The surface covered by this binder was a largely helical stretch of a BlaI/MecI/CopY family transcriptional regulator, toward the end of its chain. Leucines, isoleucines and phenylalanines made the middle of that surface oily, while loops and charged side chains lined the rim.

The target had this sequence: MRDNKFSLTPNEQEIMELLWSENQPLSRSQIIELSTERSWKSSSIHILLNQLLKKEAIKVDGFVKTGKNYGRTFSASITKGDYEAMQLKKSFGTFSLKSADLGDFVASLFQDEEIDDETLNRLEAILEAKKRSKKK

We start from a minibinder of 67 residues, which laid two helices against it: SPPSEEASEEEREMALLLMIIRAIRSRIEAALRRARGRADAARRRRLRRQLRFVERMIRDLIEVMAD

Co-folded model of the target and the binder:
């Protein structure tokens, strides 16, 4: 049983976004090179990767040549959708869902089906209702 | 009943809604990454339209939550 109630720091999020978008294992050097607008210093990469490993957000997936030696490669252990579903599950017990439509959308996050336009239109209607309620 | 407690609950529901919309965006993005073939051109167009729609909803919700 996995109890993965973790949150990513902003710097950790940047690395995870790269791994999710590249969809392939990357070495430490590749992560630095591909993170062209990163907010973290390259000297912090070891700490960030170790934190992500401890959180089980990434795994070592192999090795690649780095000069004379081989360096570890890393891949995401969870998808971005799985991470966001985990954050929803973490928050679920502290929220009161006042609309059956929100319940339906939460349930849809655990399916592997693409979302149709009707569902998105219903979501927009919920948002517009919340905007009107906020203005009162 | 305390007025701040009701406002806090509304804010919590908006935060949950934002998390839901972001998860939907992630599913659309994942579907786009999978739709790479020549036969997927119409599917990519639909998914990109959906992505723009969802991204607009995220911006709107963040603005509302910021007061």
């Amino acid at each position: 049983m996995r109890d993965n109630k973790f949150s990513l720091t902003p710097n950790e999020q940047e690395i995870m976004e790269l791994l999710w978008s590249e969809n392939q294992p990357l070495s430490r050097s590749q992560i630095i090179e591909l993170s062209t607008e990163r907010s973290w210093k390259s000297s912090s990469i070891h700490i960030l990767l170790n934190q992500l490993l401890k959180k089980e957000a990434i795994k070592v997936d192999g090795f690649v040549k780095t000069g004379k030696n081989y360096g570890r490669t890393f891949s995401a252990s969870i998808t971005k959708g799985d991470y966001e579903a985990m954050q929803l599950k973490k928050s679920f017990g502290t929220f009161s869902l006042k609309s059956a439509d929100l319940g339906d959308f939460v349930a849809s996050l655990f399916q592997d089906e693409e979302i149709d336009d009707e569902t998105l239109n219903r979501l927009e209607a919920i948002l517009e209702a919340k905007k009107r309620s906020k203005k009162k | 009943s305390p007025p701040s407690e009701e406002a806090s609950e509304e804010e919590r529901e908006m935060a949950l809604l934002l998390m839901i919309i972001r998860a939907i965006r992630s599913r659309i993005e994942a579907a786009l990454r999978r739709a790479r073939g020549r036969a997927d051109a119409a599917r990519r167009r639909r998914l990109r339209r959906q992505l723009r729609f969802v991204e607009r909803m995220i911006r709107d919700l963040i603005e509302v939550m910021a007061d």

Every structure and every effect on binding here was computed, and none was measured. A script chose the changes, and each variant was compared with the parent sequence, meaning the best design up to that point. All changes were in the binder, and any residue numbered above 67 belongs to the target.

## Variant 1: Ala23Val

Ala23Val seemed to leave predicted affinity intact. On the binder's first helix, alanine had rested against the target's Leu109 and made a backbone hydrogen bond to Glu84. The larger valine packed against Glu84, Ala85 and Leu109, but the binder's Arg27 lost hydrogen bonds to the target backbone. Gain and loss may have cancelled, and the parent sequence stayed.

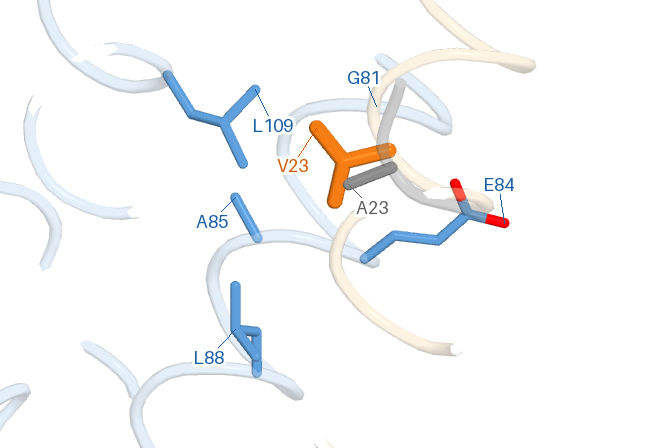
Ala23Val is shown with the old side chain in gray, the new one in orange, and target residues, including Glu84, Ala85 and Leu109, in blue. Throughout, dashed lines are the polar contacts of just the one model drawn; a bond that most other predictions lack is treated as absent in the text.

## Variant 2: Ala30Asp

The Ala30Asp variant was predicted to bind the target more avidly than the parent sequence. Alanine, further along the first helix, had no lasting partner. Aspartate formed hydrogen bonds to the target's Thr79 and the backbone of Gly81, while the binder's Arg27 traded some backbone bonds for a salt bridge to Asp82. A carboxylate is a good hydrogen bond acceptor, and it probably anchored this end of the helix. The change was carried forward.

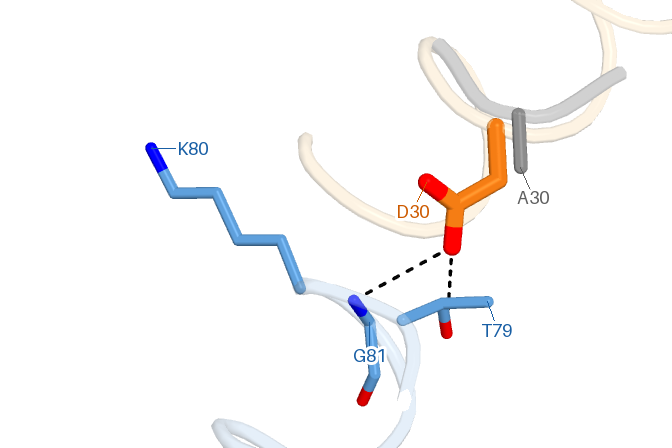
Ala30Asp is shown beside the target's Thr79, Lys80 and Gly81.

## Variant 3: Phe53His

After Phe53His, the modelled interface was plausibly as stable as before. From the second helix, either ring lay against the target's Leu120 and Glu124, and histidine added a hydrogen bond to Glu124. That bond may only have made up for a less oily ring, and phenylalanine stayed.

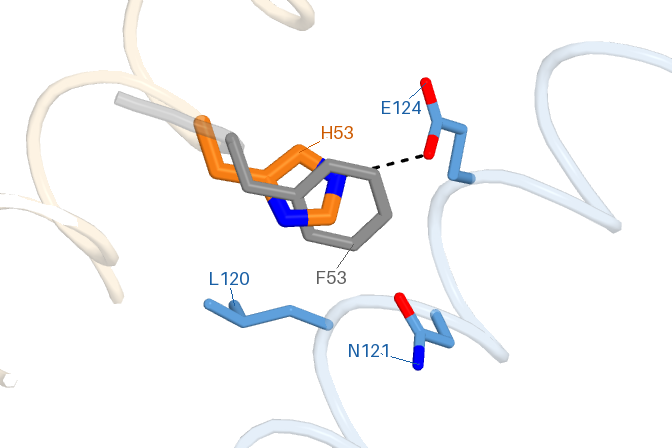
Phe53His appears with the target's Leu120, Asn121 and Glu124.

## Variant 4: Met19Tyr, Asp30Leu, Arg43Asn

Together, Met19Tyr, Asp30Leu and Arg43Asn were likely a setback for predicted binding. Tyrosine, on the first helix, kept methionine's contact with the target's Leu88 but lost Ser91. Leucine could not make aspartate's hydrogen bonds and merely grazed Thr79. On the second helix, asparagine gave up the salt bridge to Glu114. Losing the aspartate is a reasonable suspect, though the three effects cannot be separated. None was kept.

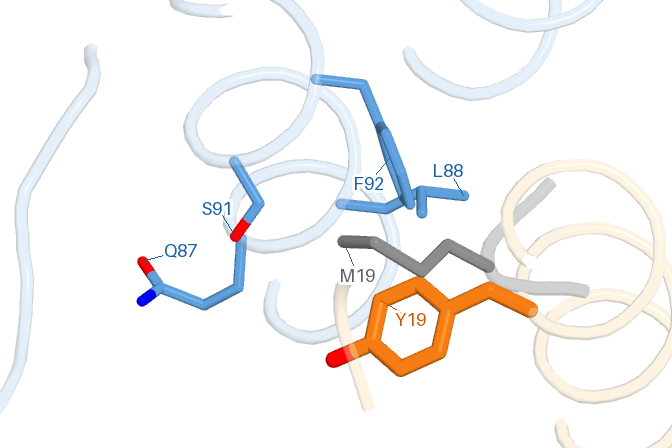
Met19Tyr is drawn among the target's Gln87, Leu88, Ser91 and Phe92.

## Variant 5: Arg22Lys

With Arg22Lys, predicted binding moved in neither direction. Both side chains only brushed the target's Glu84 from the first helix. The change preserved a long, positive side chain at a marginal contact, which may be why it mattered so little. Arginine stayed.

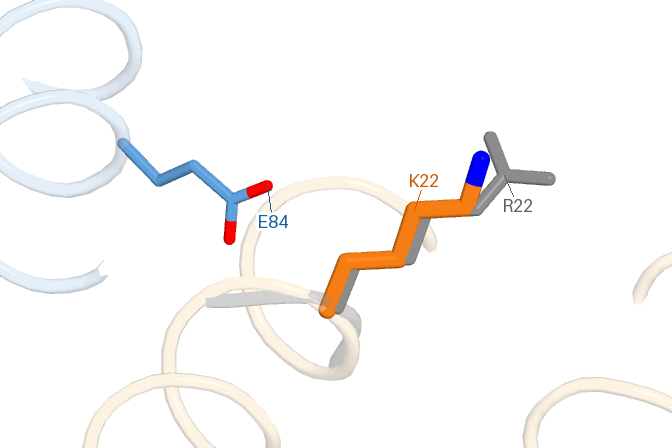
Arg22Lys is shown near the target's Glu84.

## Variant 6: Ala23Val, Ile24Val, Asp30Ser

Combining Ala23Val, Ile24Val and Asp30Ser seemed to diminish computed affinity. Binder position 23 shifted from the target's Leu109 to Glu84 and Ala85. The shortened side chain at 24 kept Ile115 but exchanged Leu123 for Leu109, and serine held neither Thr79 nor Gly81. Since Ala23Val alone had been neutral in the starting design, suspicion falls on the other two changes. The parent sequence stood.

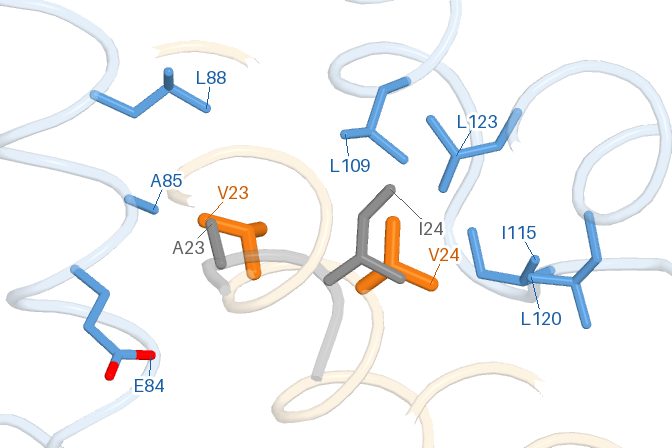
Ile24Val and Ala23Val appear with the target's Glu84, Ala85, Leu109, Ile115 and Leu123.

## Variant 7: Glu13Gln

The Glu13Gln variant was expected to bind about as well as the parent sequence. Early in the first helix, a salt bridge to the target's Lys130 became a hydrogen bond to the same lysine. A neutral polar partner apparently sufficed there, but the change was not adopted.

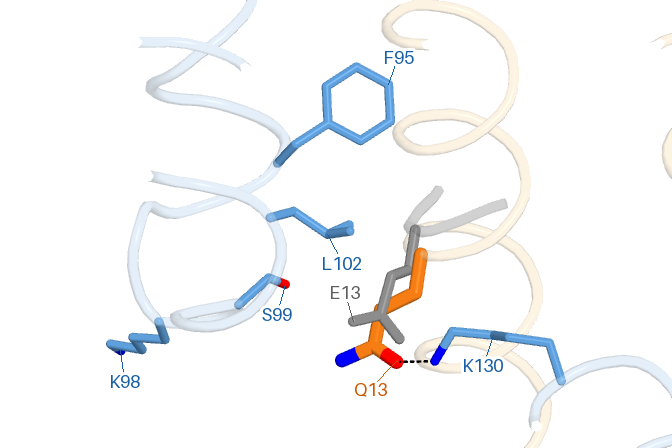
Glu13Gln is shown with the target's Lys98, Ser99 and Lys130.

## Variant 8: Arg56Lys

Arg56Lys left the computed interface plausibly as stable as before. Arginine had reached from the second helix to form a salt bridge with the target's Glu124, whereas lysine found no regular partner. Water competes well for exposed charges, so this bridge may have been worth little. Arginine was retained.

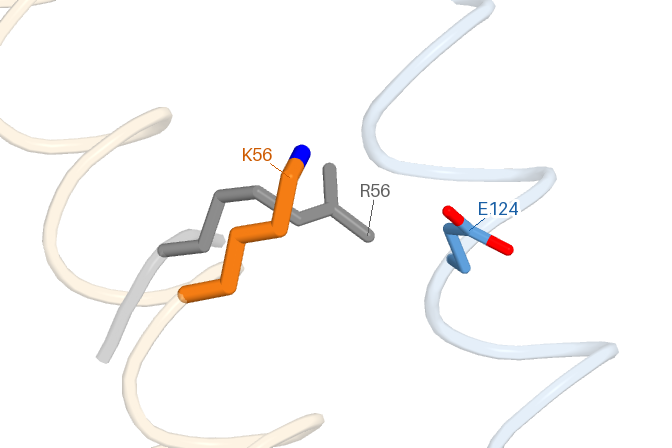
Arg56Lys is drawn beside the target's Glu124.

## Variant 9: Arg27Met, Ala31Lys

Arg27Met with Ala31Lys was predicted to be a setback. On the first helix, arginine had paired with the target's Asp82, packed against Leu109 and hydrogen bonded to its backbone. Methionine kept only the packing. Lysine preserved alanine's contact with Glu114 and added a salt bridge to Asp112, while packing shifted elsewhere along the helix. Perhaps the new bridge could not replace arginine's hold on the backbone, but neither change was tested alone. Both were dropped.

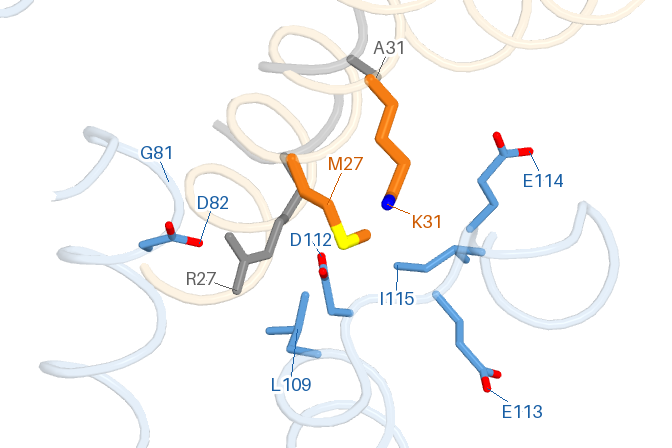
Arg27Met and Ala31Lys appear with the target's Asp82, Leu109, Asp112 and Glu114.

## Variant 10: Asp67Gln

For Asp67Gln, the trend in computed binding was flat. This residue sat at the binder's tail, where aspartate and glutamine alike only skimmed the target's Lys134. With so little contact, the charge probably counted for little, and the parent sequence stayed.

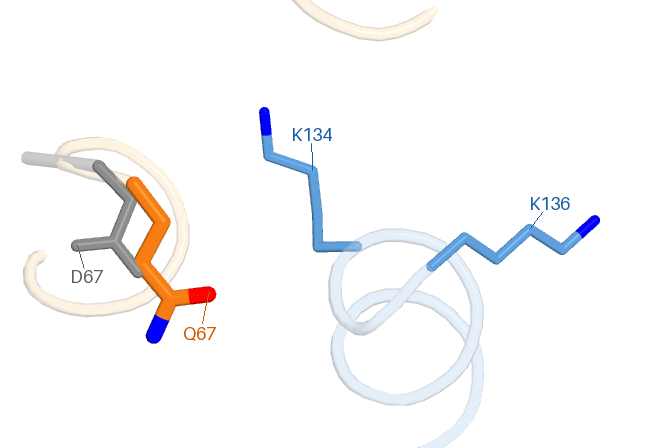
Asp67Gln is shown near the target's Lys134 and Lys136.

## Variant 11: Ile20Thr, Ser26Ala

Ile20Thr with Ser26Ala seemed to enhance predicted affinity. In the middle of the first helix, isoleucine had touched the target's Leu88, Leu102, Phe105 and Val106, and threonine kept only Leu88. Alanine stayed against Lys80 and replaced serine's hydrogen bond to Glu84 with simple packing.

Those local contacts hardly explain a gain. Nearby, however, the binder's Leu16, Leu17 and Met19 picked up the target's Ser91, Leu127 and Gln87, respectively. A smaller residue at 20 may have let the helix settle, or alanine may have steadied it, since it favors helices more than serine does. Both changes were carried forward.

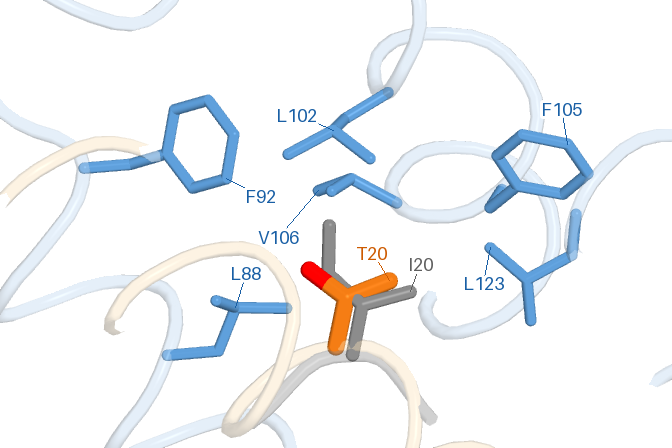
Ile20Thr is drawn among the target's Leu88, Leu102, Phe105 and Val106.

## Variant 12: Leu17Ile, Ala23Leu, Asp30His

The variant with Leu17Ile, Ala23Leu and Asp30His was predicted to bind far less avidly than the parent sequence. Isoleucine kept the target's Leu102 but traded oily Ile126 and Leu127 for Lys130. Leucine at 23 met Phe110 in place of Glu84 and Leu109, and histidine lost the bonds to Thr79 and Gly81. Disturbances spread along the first helix may have added up, and the set was discarded.

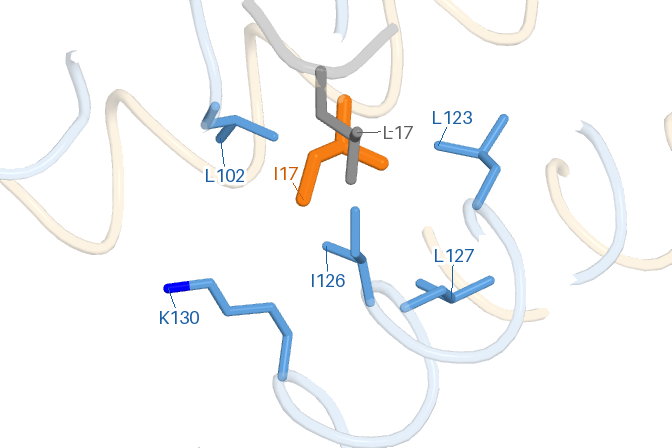
Leu17Ile appears with the target's Leu102, Ile126, Leu127 and Lys130.

## Variant 13: Arg43Lys

After Arg43Lys, the predicted interface was plausibly just as stable. Lysine did not maintain arginine's salt bridge to the target's Glu114, and the binder's Arg27 and Arg56 also lost their bridges, to Asp82 and Glu124. New contacts, including the binder's Thr20 against Phe105, may have compensated, or those bridges contributed little. Arginine stayed.

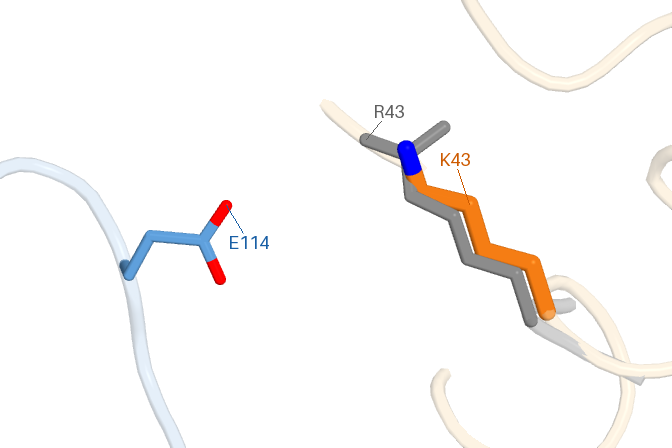
Arg43Lys is shown beside the target's Glu114.

## Variant 14: Arg22His, Ala26Trp

Arg22His with Ala26Trp was likely a major setback for modelled binding. Histidine lost arginine's faint contact with the target's Glu84. Tryptophan lay against Lys80 and Glu84, as alanine had, but the binder's Leu16 and Met19 both came away from Ser91, and Met19 from Gln87 too. The bulky ring may have propped the helix off the surface, although histidine could share the blame. Neither was kept.

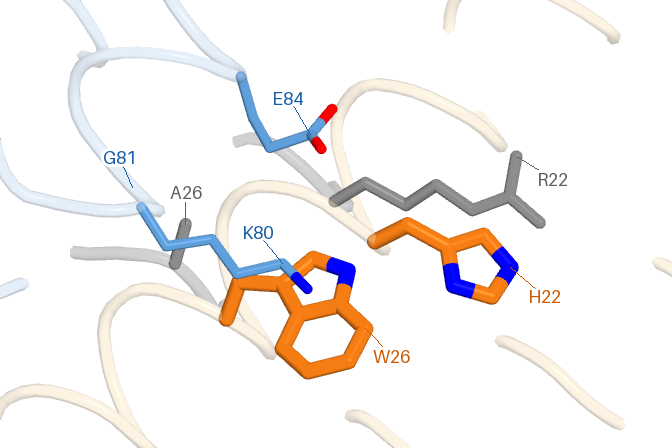
Ala26Trp and Arg22His are drawn with the target's Lys80, Gly81 and Glu84.

## Variant 15: Asp30Ala, Arg43Pro, Leu61Met

With Asp30Ala, Arg43Pro and Leu61Met, predicted binding moved sharply downward. Alanine surrendered the hydrogen bonds to the target's Thr79 and Gly81, and proline the salt bridge to Glu114. Methionine, late in the second helix, touched Leu127 as leucine had. Undoing the earlier gain at 30 probably hurt, and proline, which lacks a backbone amide hydrogen, may also have disrupted the second helix. The parent sequence stood.

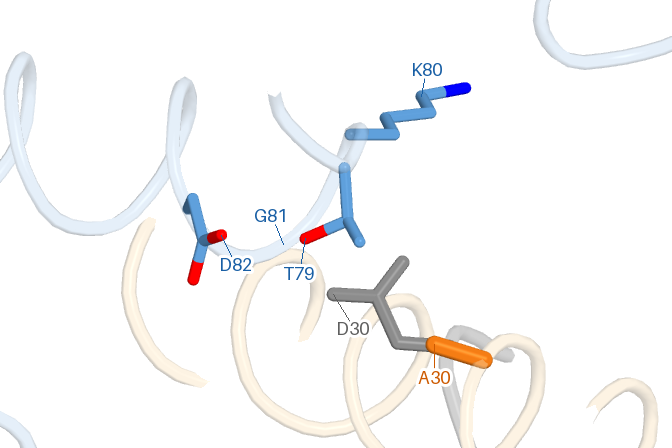
Asp30Ala appears beside the target's Thr79, Lys80, Gly81 and Asp82.

## Variant 16: Glu10Arg, Arg22Asn, Glu29Arg

Glu10Arg, Arg22Asn and Glu29Arg together seemed to diminish predicted affinity greatly. All lay on the first helix. Position 10, previously in only glancing contact, now bonded to the backbone of the target's Lys130 and leaned on Lys134. Asparagine lost the light touch on Glu84. At 29, a salt bridge with Lys80 became a meeting of two positive charges. Repulsion from the target's lysines is a plausible explanation, though no change was isolated. All were dropped.

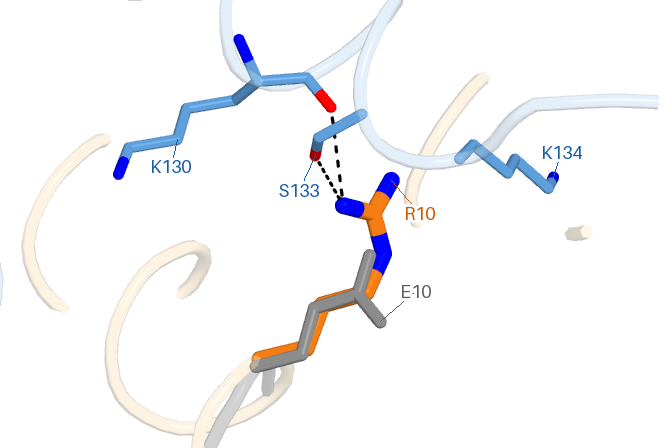
Glu10Arg is shown with the target's Lys130, Ser133 and Lys134.

## Variant 17: Glu9Gln, Gln50Arg, Asp67Gln

The variant with Glu9Gln, Gln50Arg and Asp67Gln was expected to bind more avidly than the parent sequence. On the first helix, Glu9 had no steady partner in that parent, whereas glutamine bonded to the backbone of the target's Ser96 and lay against Lys98. On the second, arginine kept glutamine's contacts with the Ile115 backbone and Leu120, added packing against Asp116, and turned a hydrogen bond with Asp117 into a salt bridge. The tail went from brushing Lys134 to a backbone hydrogen bond with it, and the binder's Glu10 paired with Lys130.

A positive charge suits that acidic loop, and Asp67Gln alone had been neutral earlier, but the credit belongs to the set. All three were kept.

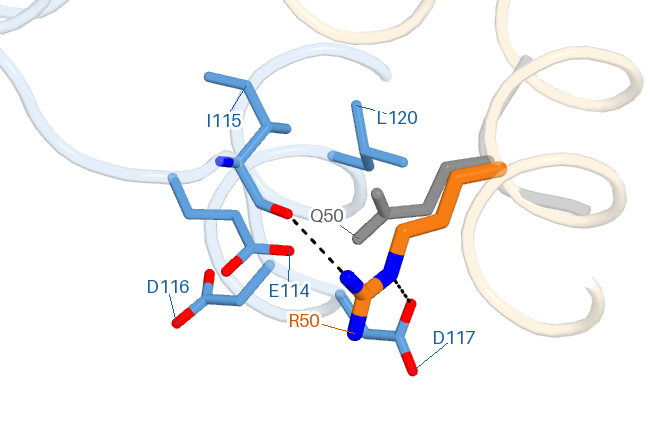
Gln50Arg is drawn with the target's Ile115, Asp116, Asp117 and Leu120.

## The resulting design

The best design carried Glu9Gln, Ile20Thr, Ser26Ala, Ala30Asp, Gln50Arg and Asp67Gln. It was predicted to be far better than the start, and its interface was modelled with confidence.

Its sequence was: SPPSEEASQEEREMALLLMTIRAIRARIEDALRRARGRADAARRRRLRRRLRFVERMIRDLIEVMAQ

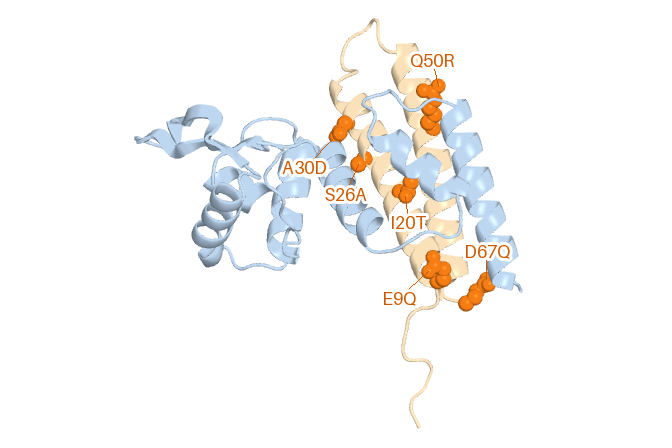
The whole final complex is shown with the target in pale blue, the binder in pale orange, and side chains that differ from the start as orange spheres.

So what did this target want from a binder? The predictions favored an oily center. The binder's Leu16, Leu17, Met19, Ile21 and Ile24 covered the target's Leu88, Leu102, Leu109, Leu123 and their neighbors, while Phe53, Val54, Met57 and Leu61 lined the target helix from Leu120 to Leu127. Several of these were never varied, so their importance is inferred from contacts. Modest side chains fared well alongside them, with threonine at 20 and alanine at 26 favored as a pair, and alanine or valine acceptable at 23.

At the rim, the clearest preference was for aspartate at binder position 30, facing the target's Thr79 and Gly81. It helped on its own, and every variant that replaced it did worse, though always with other changes present. The predictions also favored designs with arginine at 27 and 50 bonding to the target backbone, glutamine at 9, and glutamate at 10 and 29 opposite target lysines. Individual salt bridges from 13, 43 and 56 appeared dispensable.

On the evidence of combined changes, the predictions argued against giving up Asp30, putting bulky residues at 23 or 26, placing proline in the second helix, and pointing positive charges at the target's Lys80 and Lys130.